# Nanobody swaps against citrate lyase acyl carrier protein

A methionine lies on a β-strand of bacterial citrate lyase acyl carrier protein, offering a flexible, oily side chain beside a histidine. Around it is the site this nanobody is designed to cover.

Target sequence: MSVQIKPSQAGTLESSDILIMLAPAEPGTGISIELVSPTIHQFGDQIKKVITDTLQANGIKDILVHANDKGAWDYAVEARVKTAILRAIS

Starting nanobody: EVQLLESGGGEVQPGGSLRLSCAASGFTFSNYLMSWYRQAPGKQREWVSTILTSGMKIYAESVKGRFTISRDNAKNTLYLQMSSLRAEDTAVYYCARPKDPGGPVFSPDQLVWGQGTLVTVKP

Here is the predicted structure of the unmutated complex.
Amino acid sequence: MSVQIKPSQAGTLESSDILIMLAPAEPGTGISIELVSPTIHQFGDQIKKVITDTLQANGIKDILVHANDKGAWDYAVEARVKTAILRAIS
Amino acid sequence: EVQLLESGGGEVQPGGSLRLSCAASGFTFSNYLMSWYRQAPGKQREWVSTILTSGMKIYAESVKGRFTISRDNAKNTLYLQMSSLRAEDTAVYYCARPKDPGGPVFSPDQLVWGQGTLVTVKP
């Protein structure tokens, strides 16, 4: 049995932060990420990887993600995703 | 000047349907996440649904399966198709745009609001 996901958000639109929004997805969707970032050409794949790895490490297989990056470092991306997960399962 | 003008509200019997519209002007509509909120008498404004620029749609649990959010970027219009309406859906429905094109969605103090349109579902 999978954990029920509620829509959630974590983070801010301030400089050096990332706003993460999570929403439930149908089984089999996988992790679907929409990313908006001023550095998308340079770091978009890395940001998506951190988001994906954090979700997978927390047992999530199917989820919709909207991420609005304002220059966040990887540790901030991971922290915001973890917080959004906690809010989504509470 | 940014304007959000809701329409389509009215009285409906339980089980009925309504389609709400929100005409947007004064900004590049296609760049923004758009949301519907509602406020029942004596209650706080409650998030209903959001549609992303990609067309990805999310819903509050209370309306999932009954309401459909959509947008027409060519007409600068946001829609909410409501079906299987119940008395507890009675509220003023608001169109909302975040101050930043990418959100946030769940922070009402960071949204730009329309005037609202009243939906009344008869008991």

Whether a swap strengthens or weakens binding is a computed prediction, as is every structure, and none is confirmed by measurement. Each candidate is built on and compared with the working design, the best so far. Residues are numbered sequentially along each chain, not by an antibody scheme.

## G102L

Q: Binder Gly102, in the CDR3 loop, only grazes the target's Leu19, His66 and Asn68. What happens with leucine there?

A: The swap is disfavored by the calculation, and glycine stays. No reliable pose emerges, so the cause is uncertain, but the loop may need glycine's small size or backbone freedom.

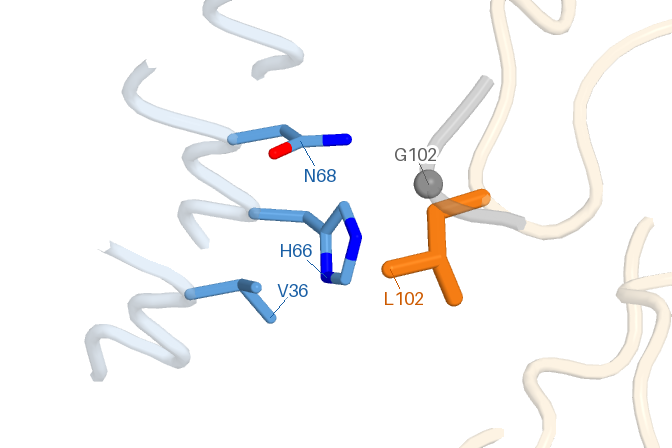
G102L near target Val36, His66 and Asn68, with the old side chain gray, the new one orange and target residues blue. Only one of the repeated predictions is pictured each time, with dashes for its possible hydrogen bonds; only those that persist from model to model count as bonds in the text.

## I58M

Q: Binder Ile58, in CDR2, rests against target Met21 and Ala23. How does methionine compare?

A: It is favored by the calculation and enters the working design. Met58 keeps target Ala23 and trades Met21 for Leu64, perhaps because a longer, unbranched chain reaches across this hydrophobic patch more easily. Binder Glu61 and Pro104 also gain contact with target Pro24 and Gln9, respectively.

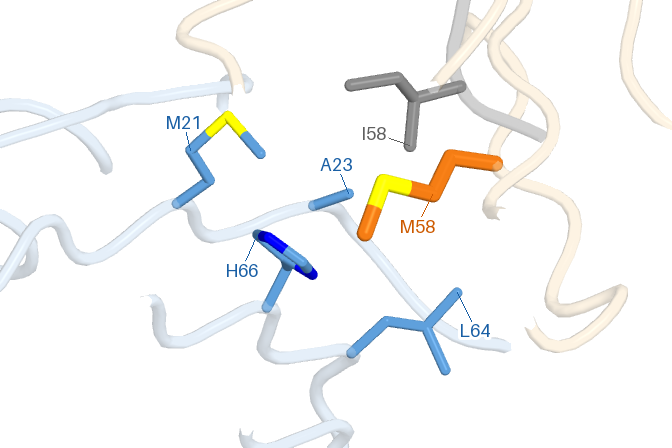
I58M with target Met21, Ala23, Leu64 and His66.

## S54N/G102Y

Q: Binder Ser54, in CDR2, hydrogen-bonds to target Glu34, while binder Gly102 skims the target's Leu19, Met21, His66 and Asn68. What if they become asparagine and tyrosine?

A: The calculation strongly disfavors the pair, which is dropped. The candidate cannot be placed with confidence. A disturbed hydrogen bond or a crowded loop could be responsible, and the effects cannot be separated.

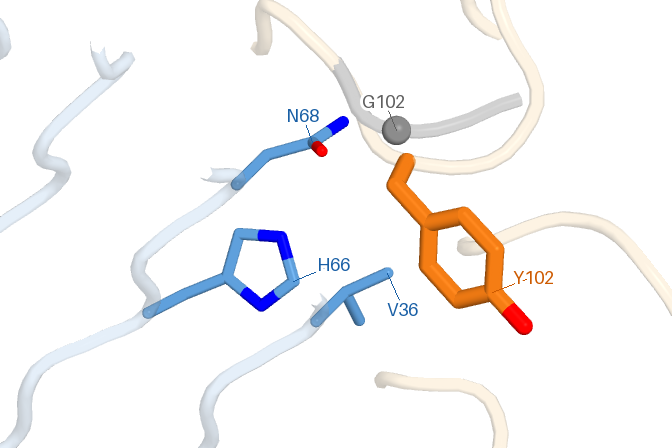
G102Y with target Val36, His66 and Asn68.

## S107N

Q: Binder Ser107, in CDR3, forms a hydrogen bond with target Gln9. How does asparagine fare?

A: Favored by the calculation, it joins Met58 in the working design. Asn107 makes only faint contact with target Gln9 in this model, so the contacts do not explain the gain.

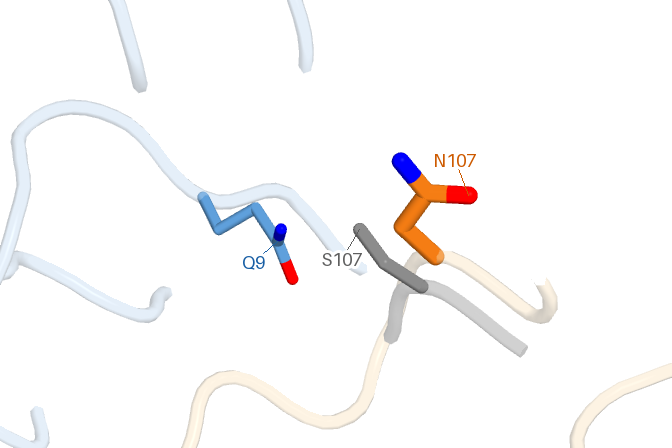
S107N beside target Gln9.

## N31D/L33F

Q: In the binder's CDR1, Asn31 has no consistent target contact, and Leu33 just brushes target Met21 and His66. What do aspartate and phenylalanine bring?

A: Together they are strongly favored by the calculation, and both are carried forward. Phe33 presses against target Met21 and His66, although binder Leu52 loses contact with target Glu34, as does binder Asp100 with target Leu13. Aromatic rings pair well with methionine and histidine, making better packing a plausible reason, but the aspartate's share is unknown.

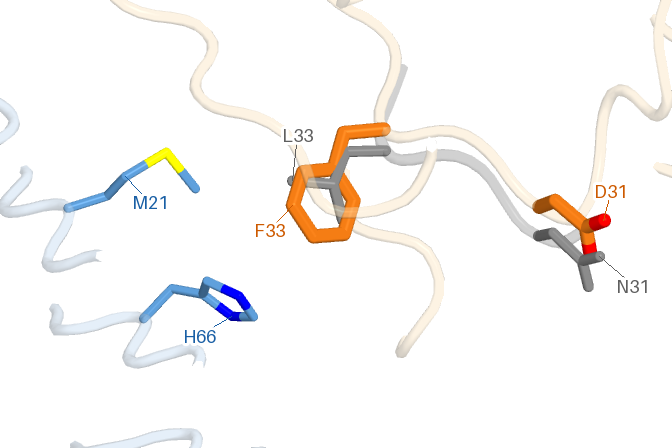
N31D/L33F with target Met21 and His66.

## M58L/P101A

Q: Binder Met58 lies against target Ala23 and Leu64, and Pro101 in CDR3 lightly touches target Leu13. What follows from leucine and alanine in their places?

A: This candidate is strongly disfavored by the calculation and set aside. Leu58 keeps only target Ala23, while Ala101 still grazes target Leu13. Binder Glu61 and Lys64 lose their packing against target Pro24 and Glu26, and binder Asn107 exchanges its backbone hydrogen bond to target Gln9 for a side-chain one. Shorter reach at 58, a looser loop without proline, or both may be at fault.

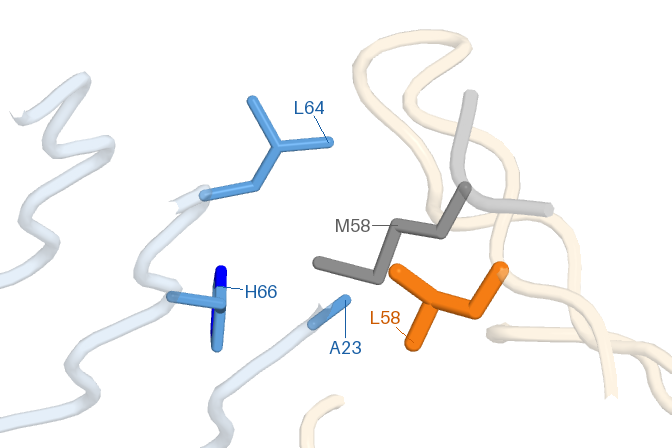
M58L with target Ala23, Leu64 and His66.

## G102P

Q: Binder Gly102 now sits at the fringe of target Leu13, Leu19 and Asn68. What does proline do here?

A: The calculation disfavors it by a wide margin and yields no dependable pose. Proline restricts the backbone, so this result, like that for leucine, suggests a loop shape that glycine adopts more readily.

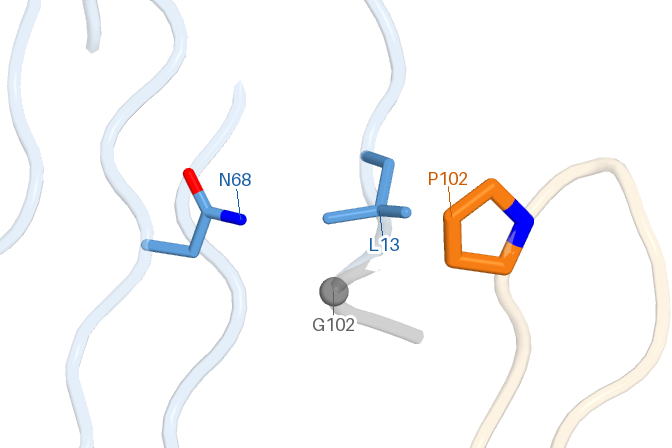
G102P laid onto the earlier design's pose, near target Leu13 and Asn68.

## F106I

Q: Binder Phe106, in CDR3, nestles against target Pro7, Ser8, Gln9 and Met21, with a backbone hydrogen bond to Gln9. How does isoleucine compare?

A: It is strongly disfavored by the calculation, so phenylalanine remains. There is no trustworthy pose to inspect. Isoleucine is also hydrophobic, but its short, branched chain probably cannot cover the same surface as a flat ring.

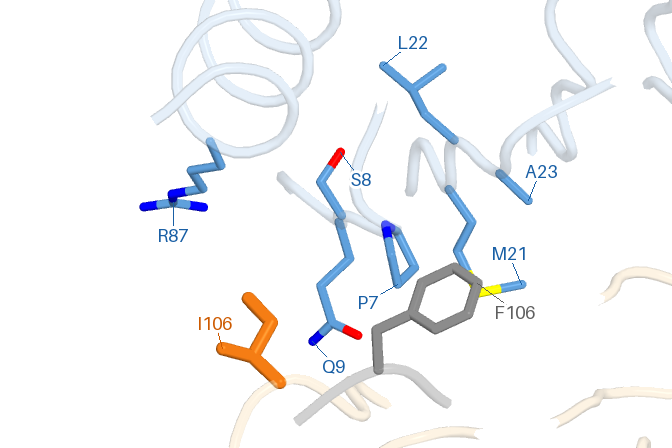
F106I laid onto the earlier design's pose, among target Pro7, Ser8, Gln9 and Met21.

## F33I

Q: Binder Phe33 covers target Met21 and His66. What is the effect of isoleucine at this position?

A: The calculation strongly disfavors the swap, and it is not kept. Ile33 holds target His66 but loses Met21, while binder Asp100 regains target Leu13. This single swap supports the idea that spanning both methionine and histidine matters.

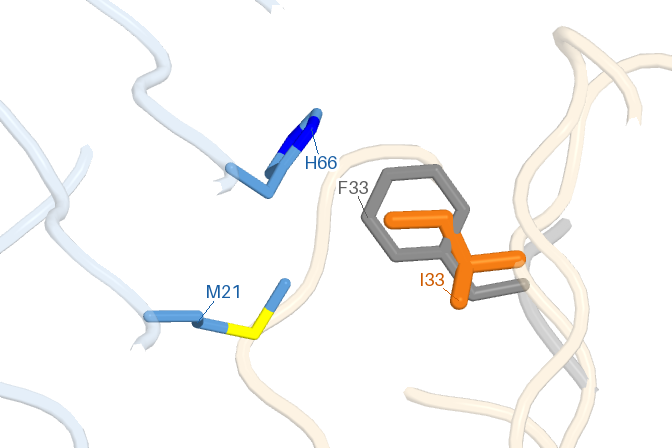
F33I with target Met21 and His66.

## G103Y/F106L

Q: In the binder's CDR3, Gly103 skims target Leu13, Leu19 and Met21, and Phe106 sits on target Pro7, Ser8, Gln9 and Met21. What about tyrosine at 103 and leucine at 106?

A: Strongly disfavored by the calculation, the pair is discarded. Its placement is uncertain. Losing the ring at 106 may cost what it does with isoleucine, and a bulky tyrosine could also distort the loop.

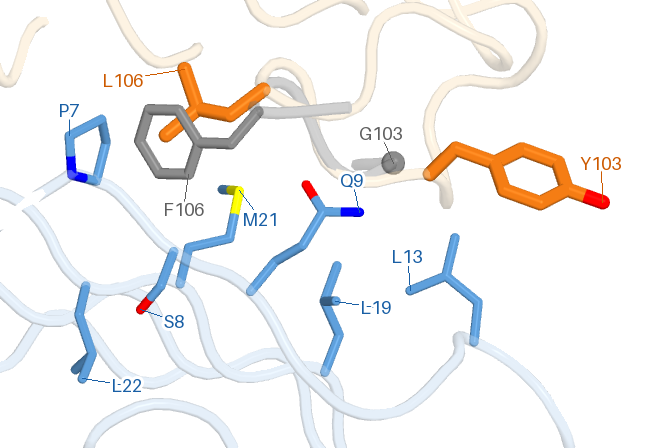
G103Y/F106L laid onto the earlier design's pose, near target Pro7, Gln9, Leu13, Leu19 and Met21.

## S54D

Q: Binder Ser54 offers its hydroxyl to target Glu34. What happens when aspartate replaces it?

A: The swap is heavily disfavored by the calculation, and serine stays. The pose shifts, with Asp54 forming a hydrogen bond to target Asn68 and a salt bridge with target Lys70. Binder Phe33 leaves target Met21 and His66 for Leu13, binder Leu52 moves from target His66 to Met21, and binder Met56 picks up His66. Repulsion from target Glu34 may drive the move, and the new salt bridge apparently cannot repay the disruption.

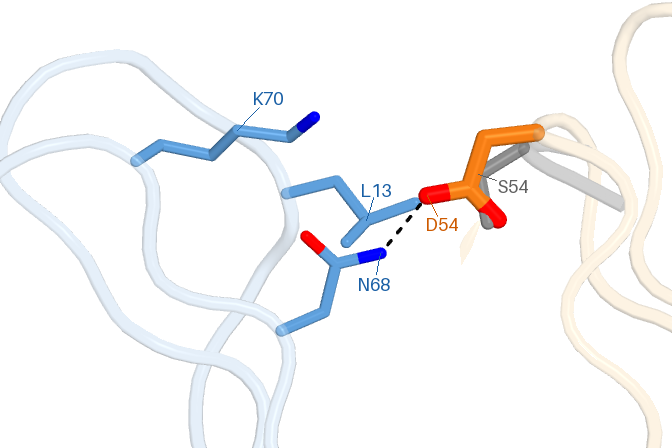
S54D with the old binder laid onto the new pose, near target Leu13, Asn68 and Lys70.

## F33Y

Q: Binder Phe33 lays its ring against target Met21 and His66. How does tyrosine, with its added hydroxyl, fare?

A: It is disfavored by the calculation, leaving phenylalanine in place. Tyr33 keeps both contacts and adds a hydrogen bond to target His66, so the contacts alone do not explain the result. Stripping water from the hydroxyl may cost more than the bond returns.

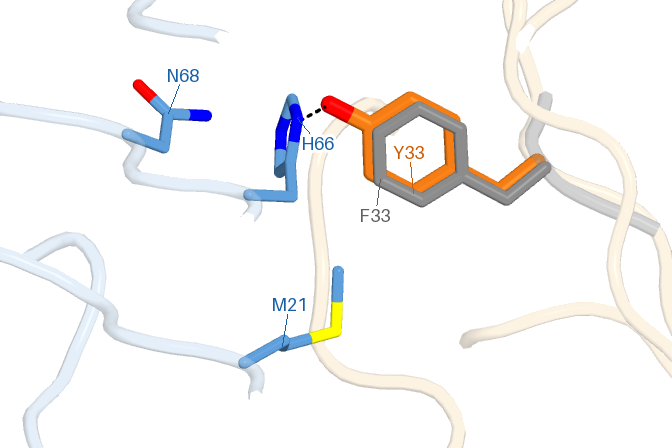
F33Y with target Met21, His66 and Asn68.

## F106Y

Q: Binder Phe106 contacts target Pro7, Ser8, Gln9 and Met21. What does tyrosine do in this setting?

A: The calculation strongly disfavors it, and the working design stands. Tyr106 keeps the first three contacts and the backbone bond to target Gln9, and adds a hydrogen bond to the backbone of target Leu22, but loses Met21. Binder Met56 and Lys64 lose packing against target Glu34 and Glu26, and binder Asn107 loses its backbone bond to Gln9. Accommodating the hydroxyl probably pulls the ring off the methionine.

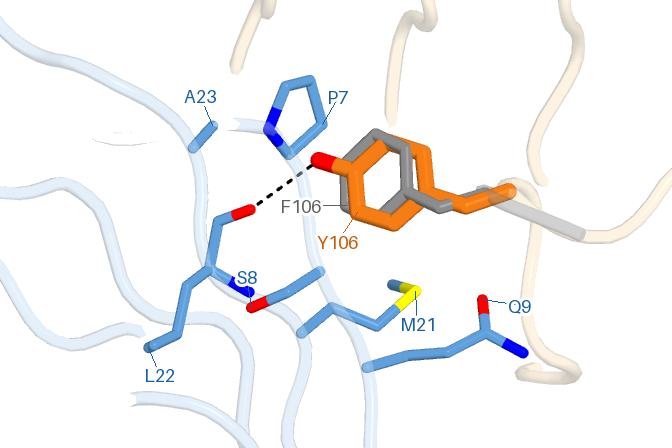
F106Y among target Pro7, Ser8, Gln9, Met21 and Leu22.

## F33S/M58F

Q: Binder Phe33 meets target Met21 and His66, while binder Met58 meets target Ala23 and Leu64. What if they become serine and phenylalanine, respectively?

A: This combination is strongly disfavored by the calculation and goes no further. No convincing pose is found. Serine is probably too small to replace the ring, and phenylalanine may be too rigid at 58, but neither swap is tested alone.

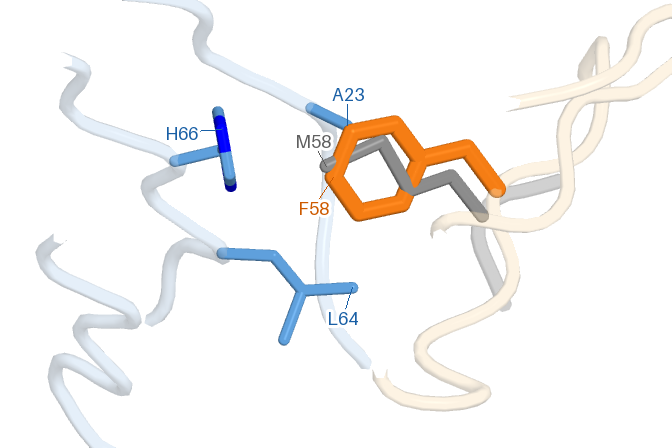
M58F with target Ala23, Leu64 and His66.

## G102D/G103H

Q: Binder Gly102 and Gly103 both brush target Leu13 and Leu19, with the first also near Asn68 and the second near Met21. How do aspartate and histidine compare?

A: The calculation heavily disfavors the pair, so both glycines remain. As with every replacement tried at 102, the pose is unreliable. Lost backbone freedom is again a plausible cause, though the part played by 103 is unresolved.

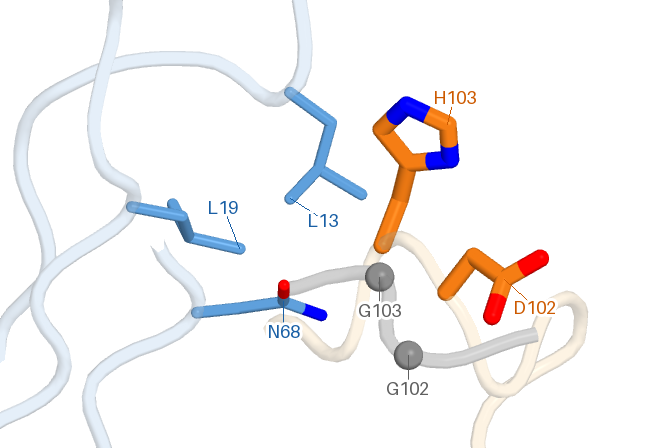
G102D/G103H with target Leu13, Leu19 and Asn68.

## L52H

Q: Binder Leu52, in CDR2, leans on target His66. What comes of putting histidine there?

A: The swap is strongly disfavored by the calculation, and leucine is retained. Without a dependable pose, one can only infer that a polar, rigid ring suits this spot less well than a nonpolar chain.

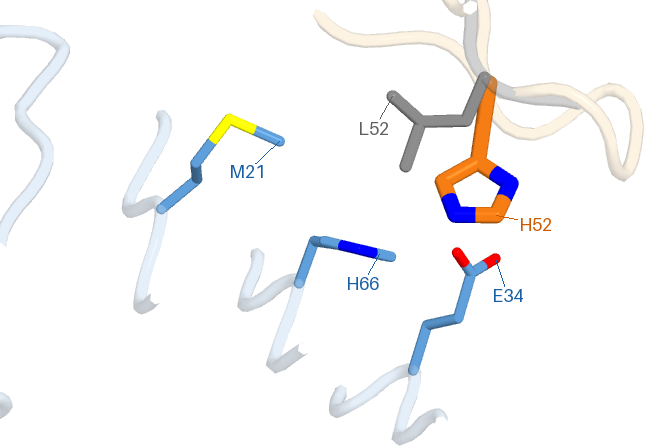
L52H laid onto the earlier design's pose, near target Met21, Glu34 and His66.

## The resulting design

The best design overall carries N31D/L33F/I58M/S107N. The calculation strongly favors it over the start and models its interface with confidence.

Final sequence: EVQLLESGGGEVQPGGSLRLSCAASGFTFSDYFMSWYRQAPGKQREWVSTILTSGMKMYAESVKGRFTISRDNAKNTLYLQMSSLRAEDTAVYYCARPKDPGGPVFNPDQLVWGQGTLVTVKP

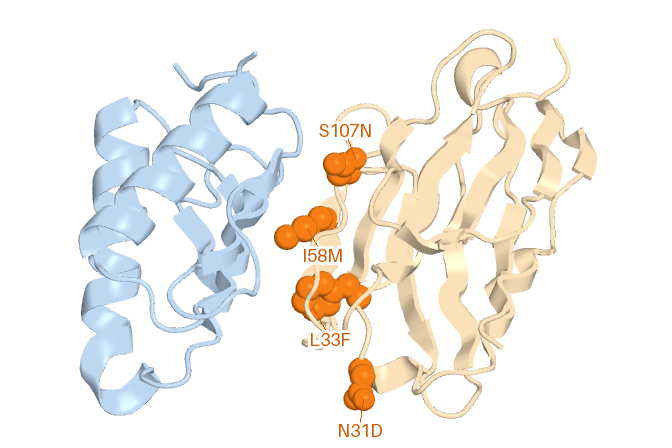
The whole final complex, with the target pale blue, the binder pale orange and side chains that differ from the start as orange spheres.

## What this target wants from a binder

The predictions favor nonpolar cover for target Met21 and His66. Binder positions 33 and 106 do best with phenylalanine, both rings touching the methionine, while leucine at 52 rests on the histidine. Flexible methionine is preferred at 58, where it reaches target Ala23 and Leu64.

Around that core, they favor small, neutral serine at binder position 54, facing target Glu34, and asparagine at 107, whose backbone bonds to target Gln9 in the final model. Glycine is preferred at 102 and possibly at 103. Binder Asp31 has no demonstrated role of its own.

The predictions argue against aliphatic chains or tyrosine in place of either phenylalanine, histidine at 52, a negative charge at 54, and bulk or rigidity at 102. At this site, a new hydrogen bond or salt bridge is not expected to make up for lost packing over the target's methionine.